Mutating a nanobody against competence protein ComFB

The target was competence protein ComFB from Gammaproteobacteria.

Target sequence: MILDNIHNHYERLVYEEIQRRLAAEKAPAFSDSALEDVACLALNHLPARYVRHSVDIAFYLTPKEHADMDQQVRDAVAAAFDLVILHPHRE

Starting nanobody sequence: QVQLVESGGGLVQAGGSLRLSCAASGIIGRFSEMAWYRQDPGKQRALVARIYINGYTKYDDSVKGRFTISRDNAKNTVHLQMNSLKPEDTAVYYCNAELLGTSRDYWGQGTQVTVSS

All structures and outcomes below were predicted computationally, and none was tested by experiment.

Trial 1. Arg50Tyr and Tyr52Met, both in the nanobody's CDR2 loop, came out behind the starting design in the prediction. Arg50 had hydrogen-bonded to the backbone of target Glu25 and rested against target Lys26. Tyr52 had hydrogen-bonded to the backbone of target Ala27 and lain across target Ala27 and Pro28. The variant could not be placed reliably, so its contacts were unknown, and the starting design remained the current lead.

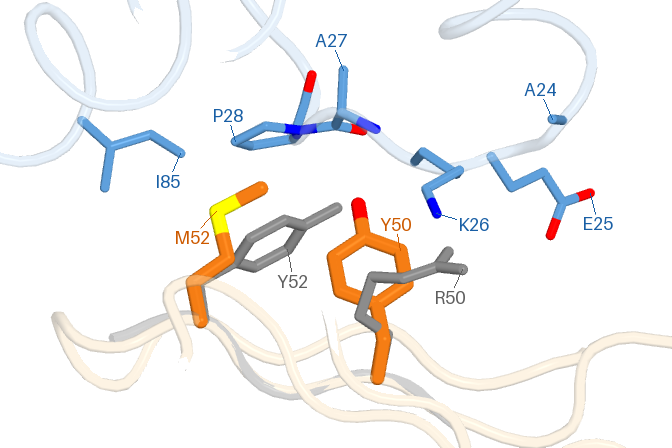
Arg50Tyr and Tyr52Met are overlaid on the earlier pose near target Glu25 to Pro28, with old side chains gray, new ones orange and target residues blue. Each close-up shows one of several predicted models, with close polar atoms joined by dashes; the text goes by what most predictions agree on, which may be fewer bonds.

Trial 2. With Glu33Leu in CDR1 and Thr57Ile in CDR2, predicted affinity rose, and both mutations entered the current lead. Glu33 had formed a salt bridge with target Arg21, whereas leucine only grazed target Lys26. Position 57 made no lasting contact before or after. Elsewhere, binder Lys58 gained a salt bridge with target Glu25, which may have offset the lost charge pairing, though neither mutation could be credited alone.

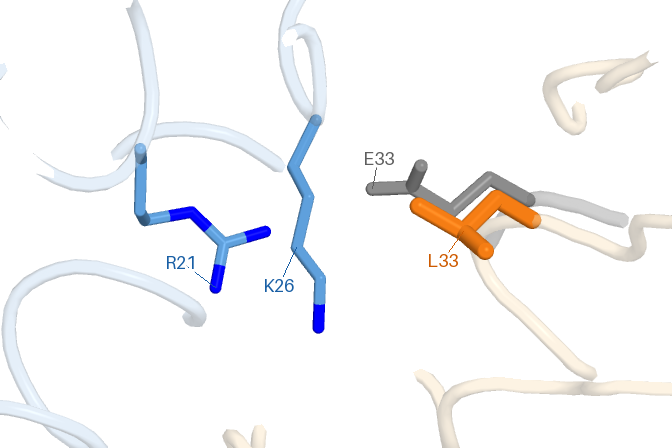
Glu33Leu is shown beside target Arg21 and Lys26.

Trial 3. Arg50Glu and Tyr56Val in CDR2 were predicted to be harmless but no improvement, and were not kept. Glu50 lost arginine's hydrogen bond to the target Glu25 backbone, and Val56 scarcely reached target Pro28, where tyrosine had packed. Binder Tyr52 and Lys58 also lost their polar links to target Glu25, and binder Glu98 its salt bridge to target Lys26. Perhaps in compensation, binder Leu33 settled against target Lys26, and binder Lys58 hydrogen-bonded to the target Ala27 backbone.

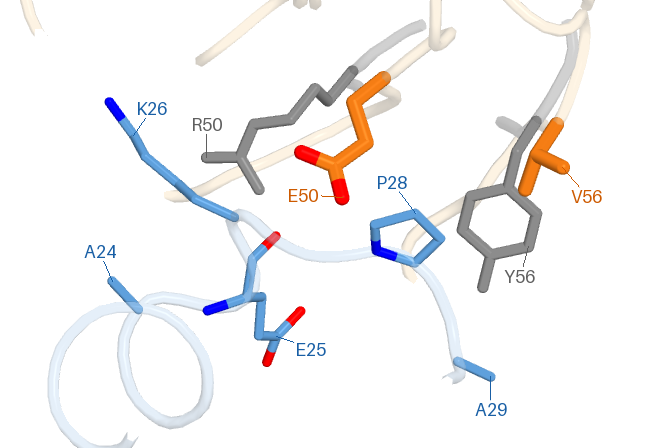
Arg50Glu and Tyr56Val are shown with target Glu25, Lys26 and Pro28.

Trial 4. Leu100Phe and Ser103Ala in CDR3 came out ahead in the prediction and were carried forward. Phe100 kept leucine's contact with target Asp82 and also reached target Leu86. Ala103 gave up serine's side-chain hydrogen bonds to target Gln71 and Asp75, but still lay against target Arg74 and bonded through its backbone to target Asp75. The hydroxyl therefore looked dispensable, possibly because such bonds often do little more than replace bonds to water.

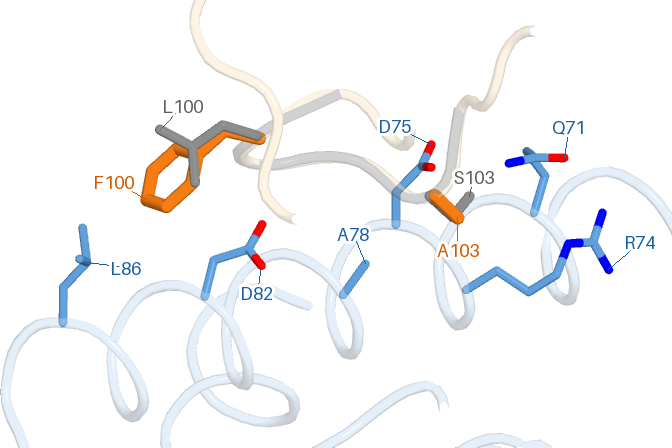
Leu100Phe and Ser103Ala are shown with target Gln71, Arg74, Asp75, Asp82 and Leu86.

Trial 5. Tyr52Phe and the reversion Phe100Leu were together expected to help, and this variant became the current lead. Without a hydroxyl, Phe52 lost the hydrogen bonds to the backbone of target Glu25 and Ala27, but it stayed against target Lys26, Ala27 and Pro28 and added the hydrophobic target Ile85. Leu100 touched target Asp82 but no longer Leu86. New hydrogen bonds joined binder Ser32 to target Asp82, and binder Arg50 and Lys58 to the backbone of target Ala24 and Ala27, respectively. Binder Glu98 also no longer sat near the like charge of target Asp82. A nonpolar ring may have seated the interface better, although its effect was not isolated.

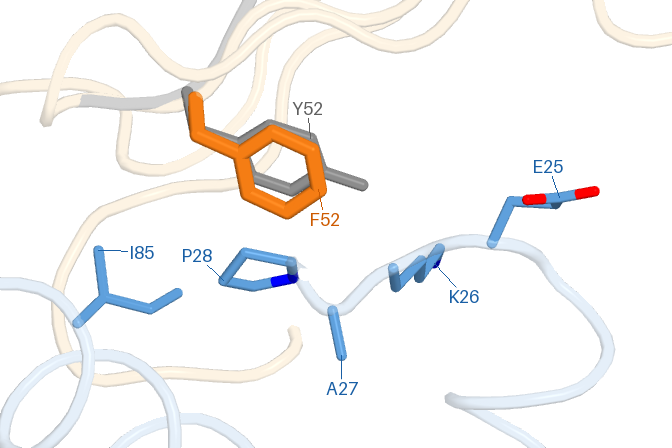
Tyr52Phe is shown with target Glu25 to Pro28 and Ile85.

Trial 6. Tyr56Phe in CDR2 and Arg104Gln in CDR3 left predicted affinity about the same, and the current lead stood. Either ring at position 56 rested on target Pro28, as aromatic rings often do on proline, while either residue at position 104 only brushed target Asp75. Neither the hydroxyl nor the positive charge appeared to contribute much.

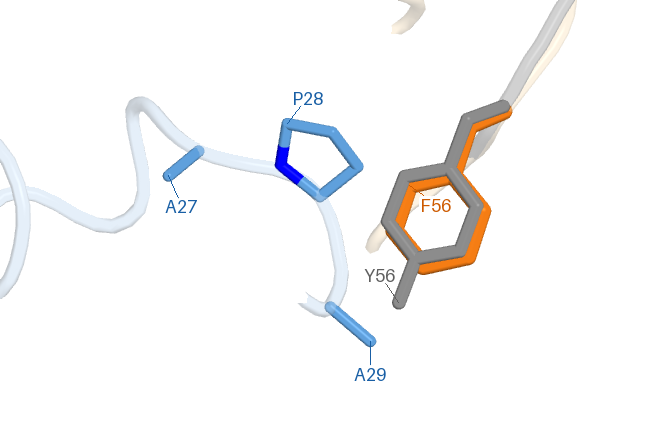
Tyr56Phe is shown beside target Ala27, Pro28 and Ala29.

Trial 7. After Ile53Thr in CDR2 and Ala103Glu in CDR3, predicted affinity fell sharply, and both were dropped. Ile53 had made a hydrophobic contact with target Leu86, and Ala103 had sat against target Arg74 and Asp75. No dependable pose emerged. Threonine may have weakened the hydrophobic contact, and glutamate may have brought both bulk and a repelling charge close to target Asp75.

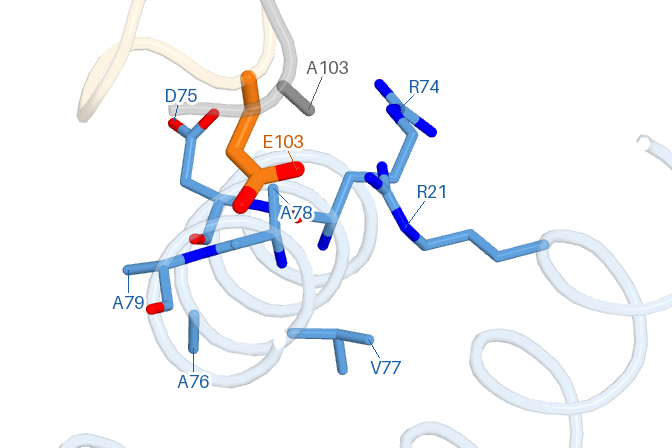
Ala103Glu is overlaid on the earlier pose near target Arg74, Asp75 and Ala78.

Trial 8. Ser32Asp in CDR1 and Gly101Glu in CDR3 were predicted to be very harmful and were discarded. Both original residues had hydrogen-bonded to target Asp82, the glycine through its backbone. The variant's placement was too uncertain to read contacts from, but repulsion between the new carboxylates and that acidic residue was a plausible cause.

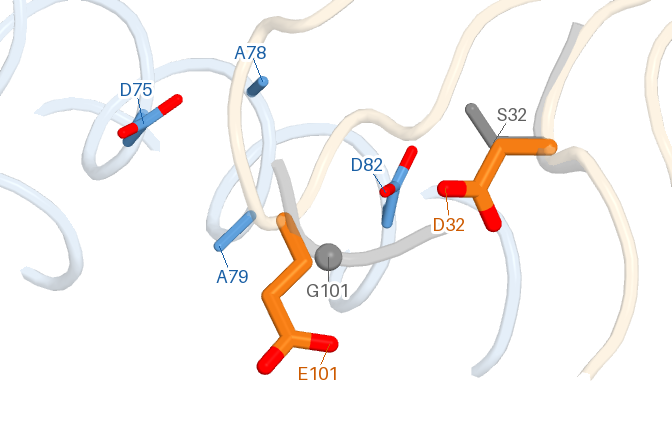
Ser32Asp and Gly101Glu are overlaid on the earlier pose near target Asp75, Ala78, Ala79 and Asp82.

Trial 9. Arg50Lys with Gly101Ser came out far behind the current lead in the prediction. Lys50 still hydrogen-bonded to the backbone of target Ala24 and Glu25, and Ser101 kept the backbone bond to target Asp82. However, the pose shifted, and binder Ser32 and Lys58 lost their hydrogen bonds to target Asp82 and Ala27. Glycine permits close approach and unusual backbone angles, so even a small side chain may have disturbed the fit, though the lysine could also have contributed.

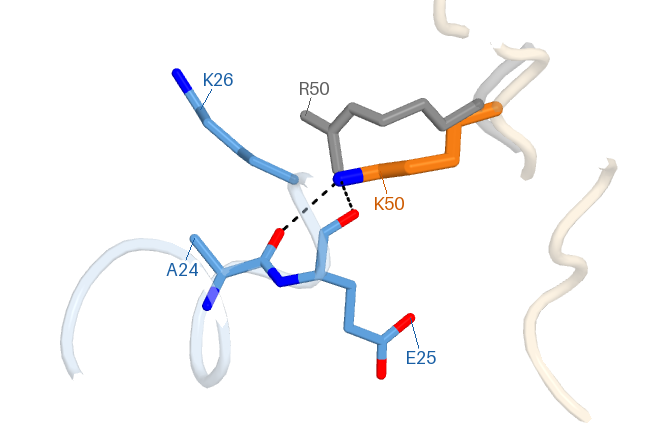
Arg50Lys is shown with target Ala24, Glu25 and Lys26.

Trial 10. With Phe52His and Leu100Ala, predicted affinity was much lower than for the current lead. His52 only skimmed target Lys26, Ala27, Pro28 and Ile85, and Ala100 hardly reached target Asp82. Binder Ile53 came away from target Leu86, and the hydrogen bonds from binder Ser32 and Lys58 disappeared again. A smaller, more polar ring and a shortened side chain seemed to leave the interface underpacked.

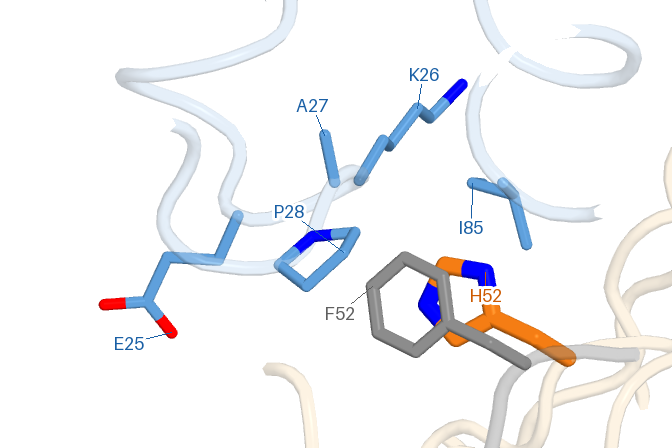
Phe52His is shown with target Lys26, Ala27, Pro28 and Ile85.

Trial 11. Gly101Ser and Ala103His in CDR3 were expected to hurt badly and were not adopted. The small original residues had offered backbone hydrogen bonds to target Asp82 and Asp75, which lay along one helix. The variant had no trustworthy pose, but added bulk could have held the loop too far from that helix for its backbone to bond.

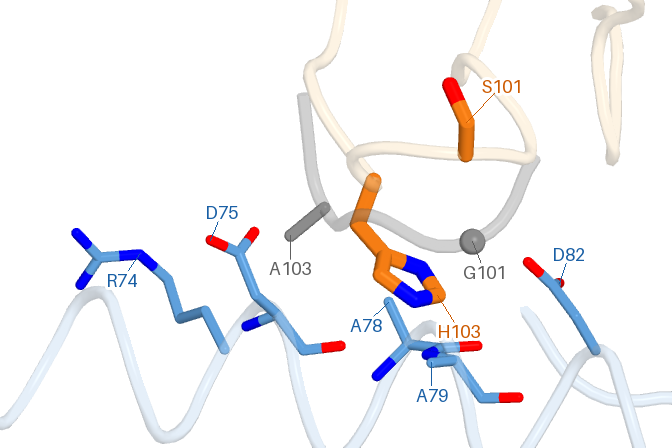
Gly101Ser and Ala103His are overlaid on the earlier pose near target Arg74, Asp75, Ala78 and Asp82.

Trial 12. Thr102Ile and Ala103Ile, also in CDR3, sent predicted affinity steeply down, leaving the current lead in place. Thr102 had only lightly touched target Asp75, Ala78 and Asp82, while Ala103 had fitted against target Arg74. The new contacts could not be established. Since isoleucine is uncharged, crowding by its branched side chain was a likelier explanation here than charge repulsion.

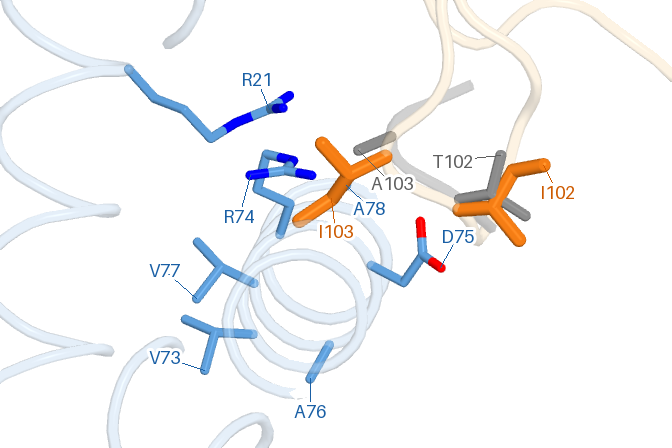
Thr102Ile and Ala103Ile are overlaid on the earlier pose near target Arg21 and Val73 to Ala78.

Trial 13. Phe52Trp and Tyr56His in CDR2 came out about level in the prediction and were not carried forward. Trp52 covered target Lys26, Ala27 and Pro28 but not Ile85, and His56 still lay on target Pro28. Binder Glu98 again approached target Asp82, and binder Ser32 and Lys58 lost their hydrogen bonds. Those losses had little net cost, so they were unlikely to explain the setbacks in other trials by themselves.

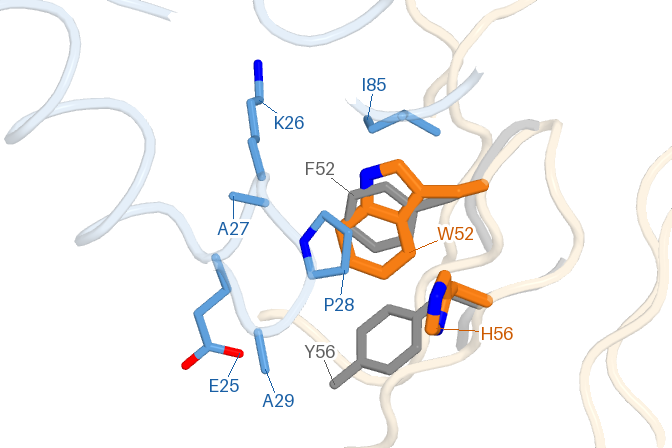
Phe52Trp and Tyr56His are shown with target Glu25 to Ala29 and Ile85.

Trial 14. Arg50Leu and Ala103Leu were predicted to be strongly harmful and were set aside. No reliable complex was obtained. A leucine side chain could not replace the hydrogen bonds from Arg50 to the backbone of target Ala24 and Glu25, although losing arginine had been tolerated in trial 3. Crowding near target Arg74 was the stronger suspect, because glutamate, histidine, isoleucine and leucine at binder position 103 had all accompanied large losses.

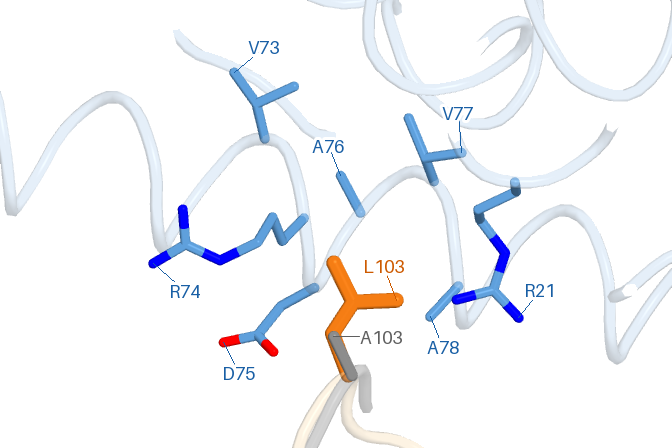
Ala103Leu is overlaid on the earlier pose near target Arg21 and Val73 to Ala78.

Trial 15. Phe52Ile and Ile53Val in CDR2 gave lower predicted affinity than the current lead. Ile52 kept contact with target Ala27, Pro28 and Ile85 but not Lys26, while Val53 still met target Leu86. Binder Arg50 lost its hydrogen bond to target Ala24, and those from binder Ser32 and Lys58 went too. A branched side chain may have supported the target loop less well than a flat ring.

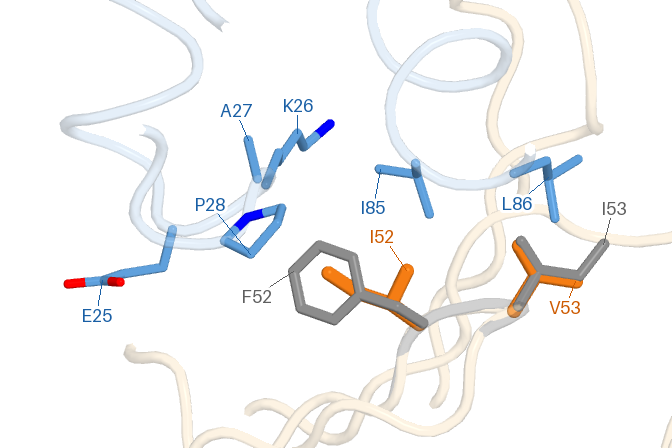
Phe52Ile and Ile53Val are shown with target Lys26, Ala27, Pro28, Ile85 and Leu86.

Trial 16. Arg50Lys with Tyr56Phe came out behind in the prediction, and neither was kept. Lys50 preserved the bonds to the backbone of target Ala24 and Glu25, and Phe56 stayed on target Pro28, so the direct contacts did not explain the result. Binder Ser32 and Lys58 lost their hydrogen bonds, and binder Glu98 neared target Asp82. Because Tyr56Phe had seemed harmless in trial 6, the lysine was the more likely cause.

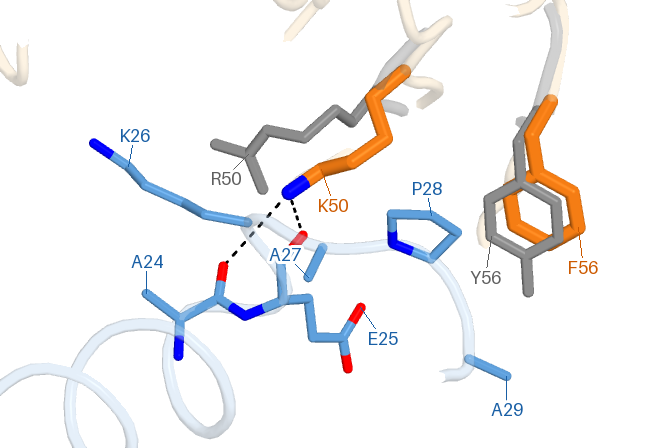
Arg50Lys and Tyr56Phe are shown with target Ala24 to Ala29.

Trial 17. Leu33Val in CDR1 and Phe52Val in CDR2 were expected to hurt greatly, and the current lead was retained. Val33 scarcely reached target Lys26, where leucine had rested. Val52 kept target Ile85 but lost target Lys26, Ala27 and Pro28, and the hydrogen bonds from binder Ser32 and Lys58 were absent. The valines were probably too short to hold the target loop.

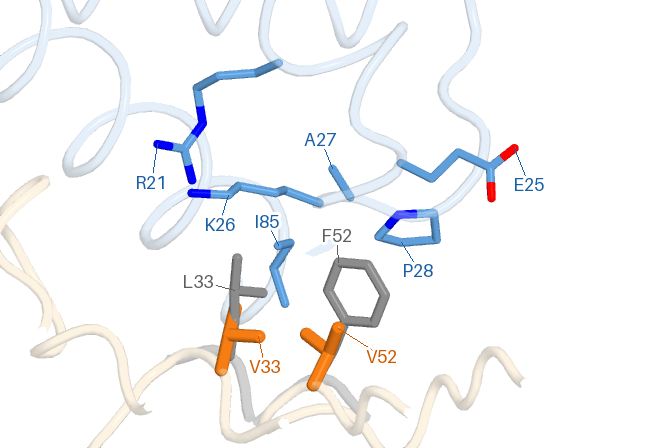
Leu33Val and Phe52Val are shown with target Arg21, Lys26, Ala27, Pro28 and Ile85.

The best design overall came from trial 5 and carried Glu33Leu, Tyr52Phe, Thr57Ile and Ser103Ala. It came out far ahead of the starting nanobody in the prediction, and its interface was modelled with confidence.

Final sequence: QVQLVESGGGLVQAGGSLRLSCAASGIIGRFSLMAWYRQDPGKQRALVARIFINGYIKYDDSVKGRFTISRDNAKNTVHLQMNSLKPEDTAVYYCNAELLGTARDYWGQGTQVTVSS

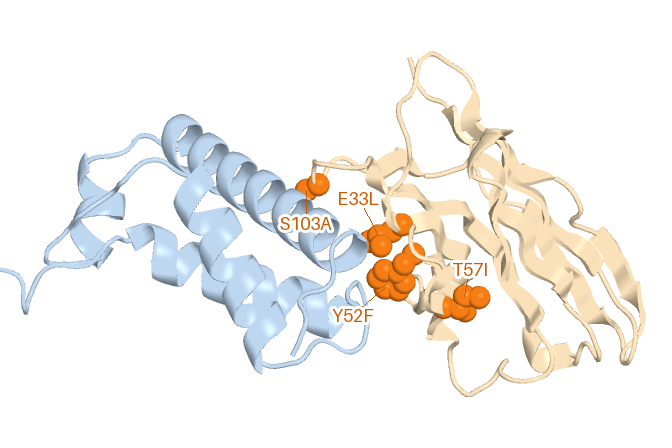
The whole final complex is shown with the target pale blue, the binder pale orange and the side chains that differ from the start as orange spheres.

Since mutations came in pairs, the preferences of single positions remained inferences. Against the target loop from Glu25 to Pro28, the predictions favored a large aromatic side chain at binder position 52, where phenylalanine also reached target Ile85 and tryptophan was tolerated. Several rings served at binder position 56 over target Pro28. Binder Leu33 against target Lys26, and binder Ile53 and Asn54 against target Leu86 and Ile85, extended the packing. Polar support came from binder Arg50 at the backbone of target Ala24 and Glu25, binder Lys58 at target Glu25 and Ala27, and binder Glu98 at target Arg21 and Lys26.

Along the target helix from Arg74 to Asp82, the predictions favored small binder residues, Gly101 and Ala103, bonding through their backbones, with binder Leu100 and Ser32 beside target Asp82. They argued against bulk at binder position 103, a side chain at 101, new acidic groups facing target Asp75 or Asp82, histidine or a smaller aliphatic residue at 52, and probably lysine at 50.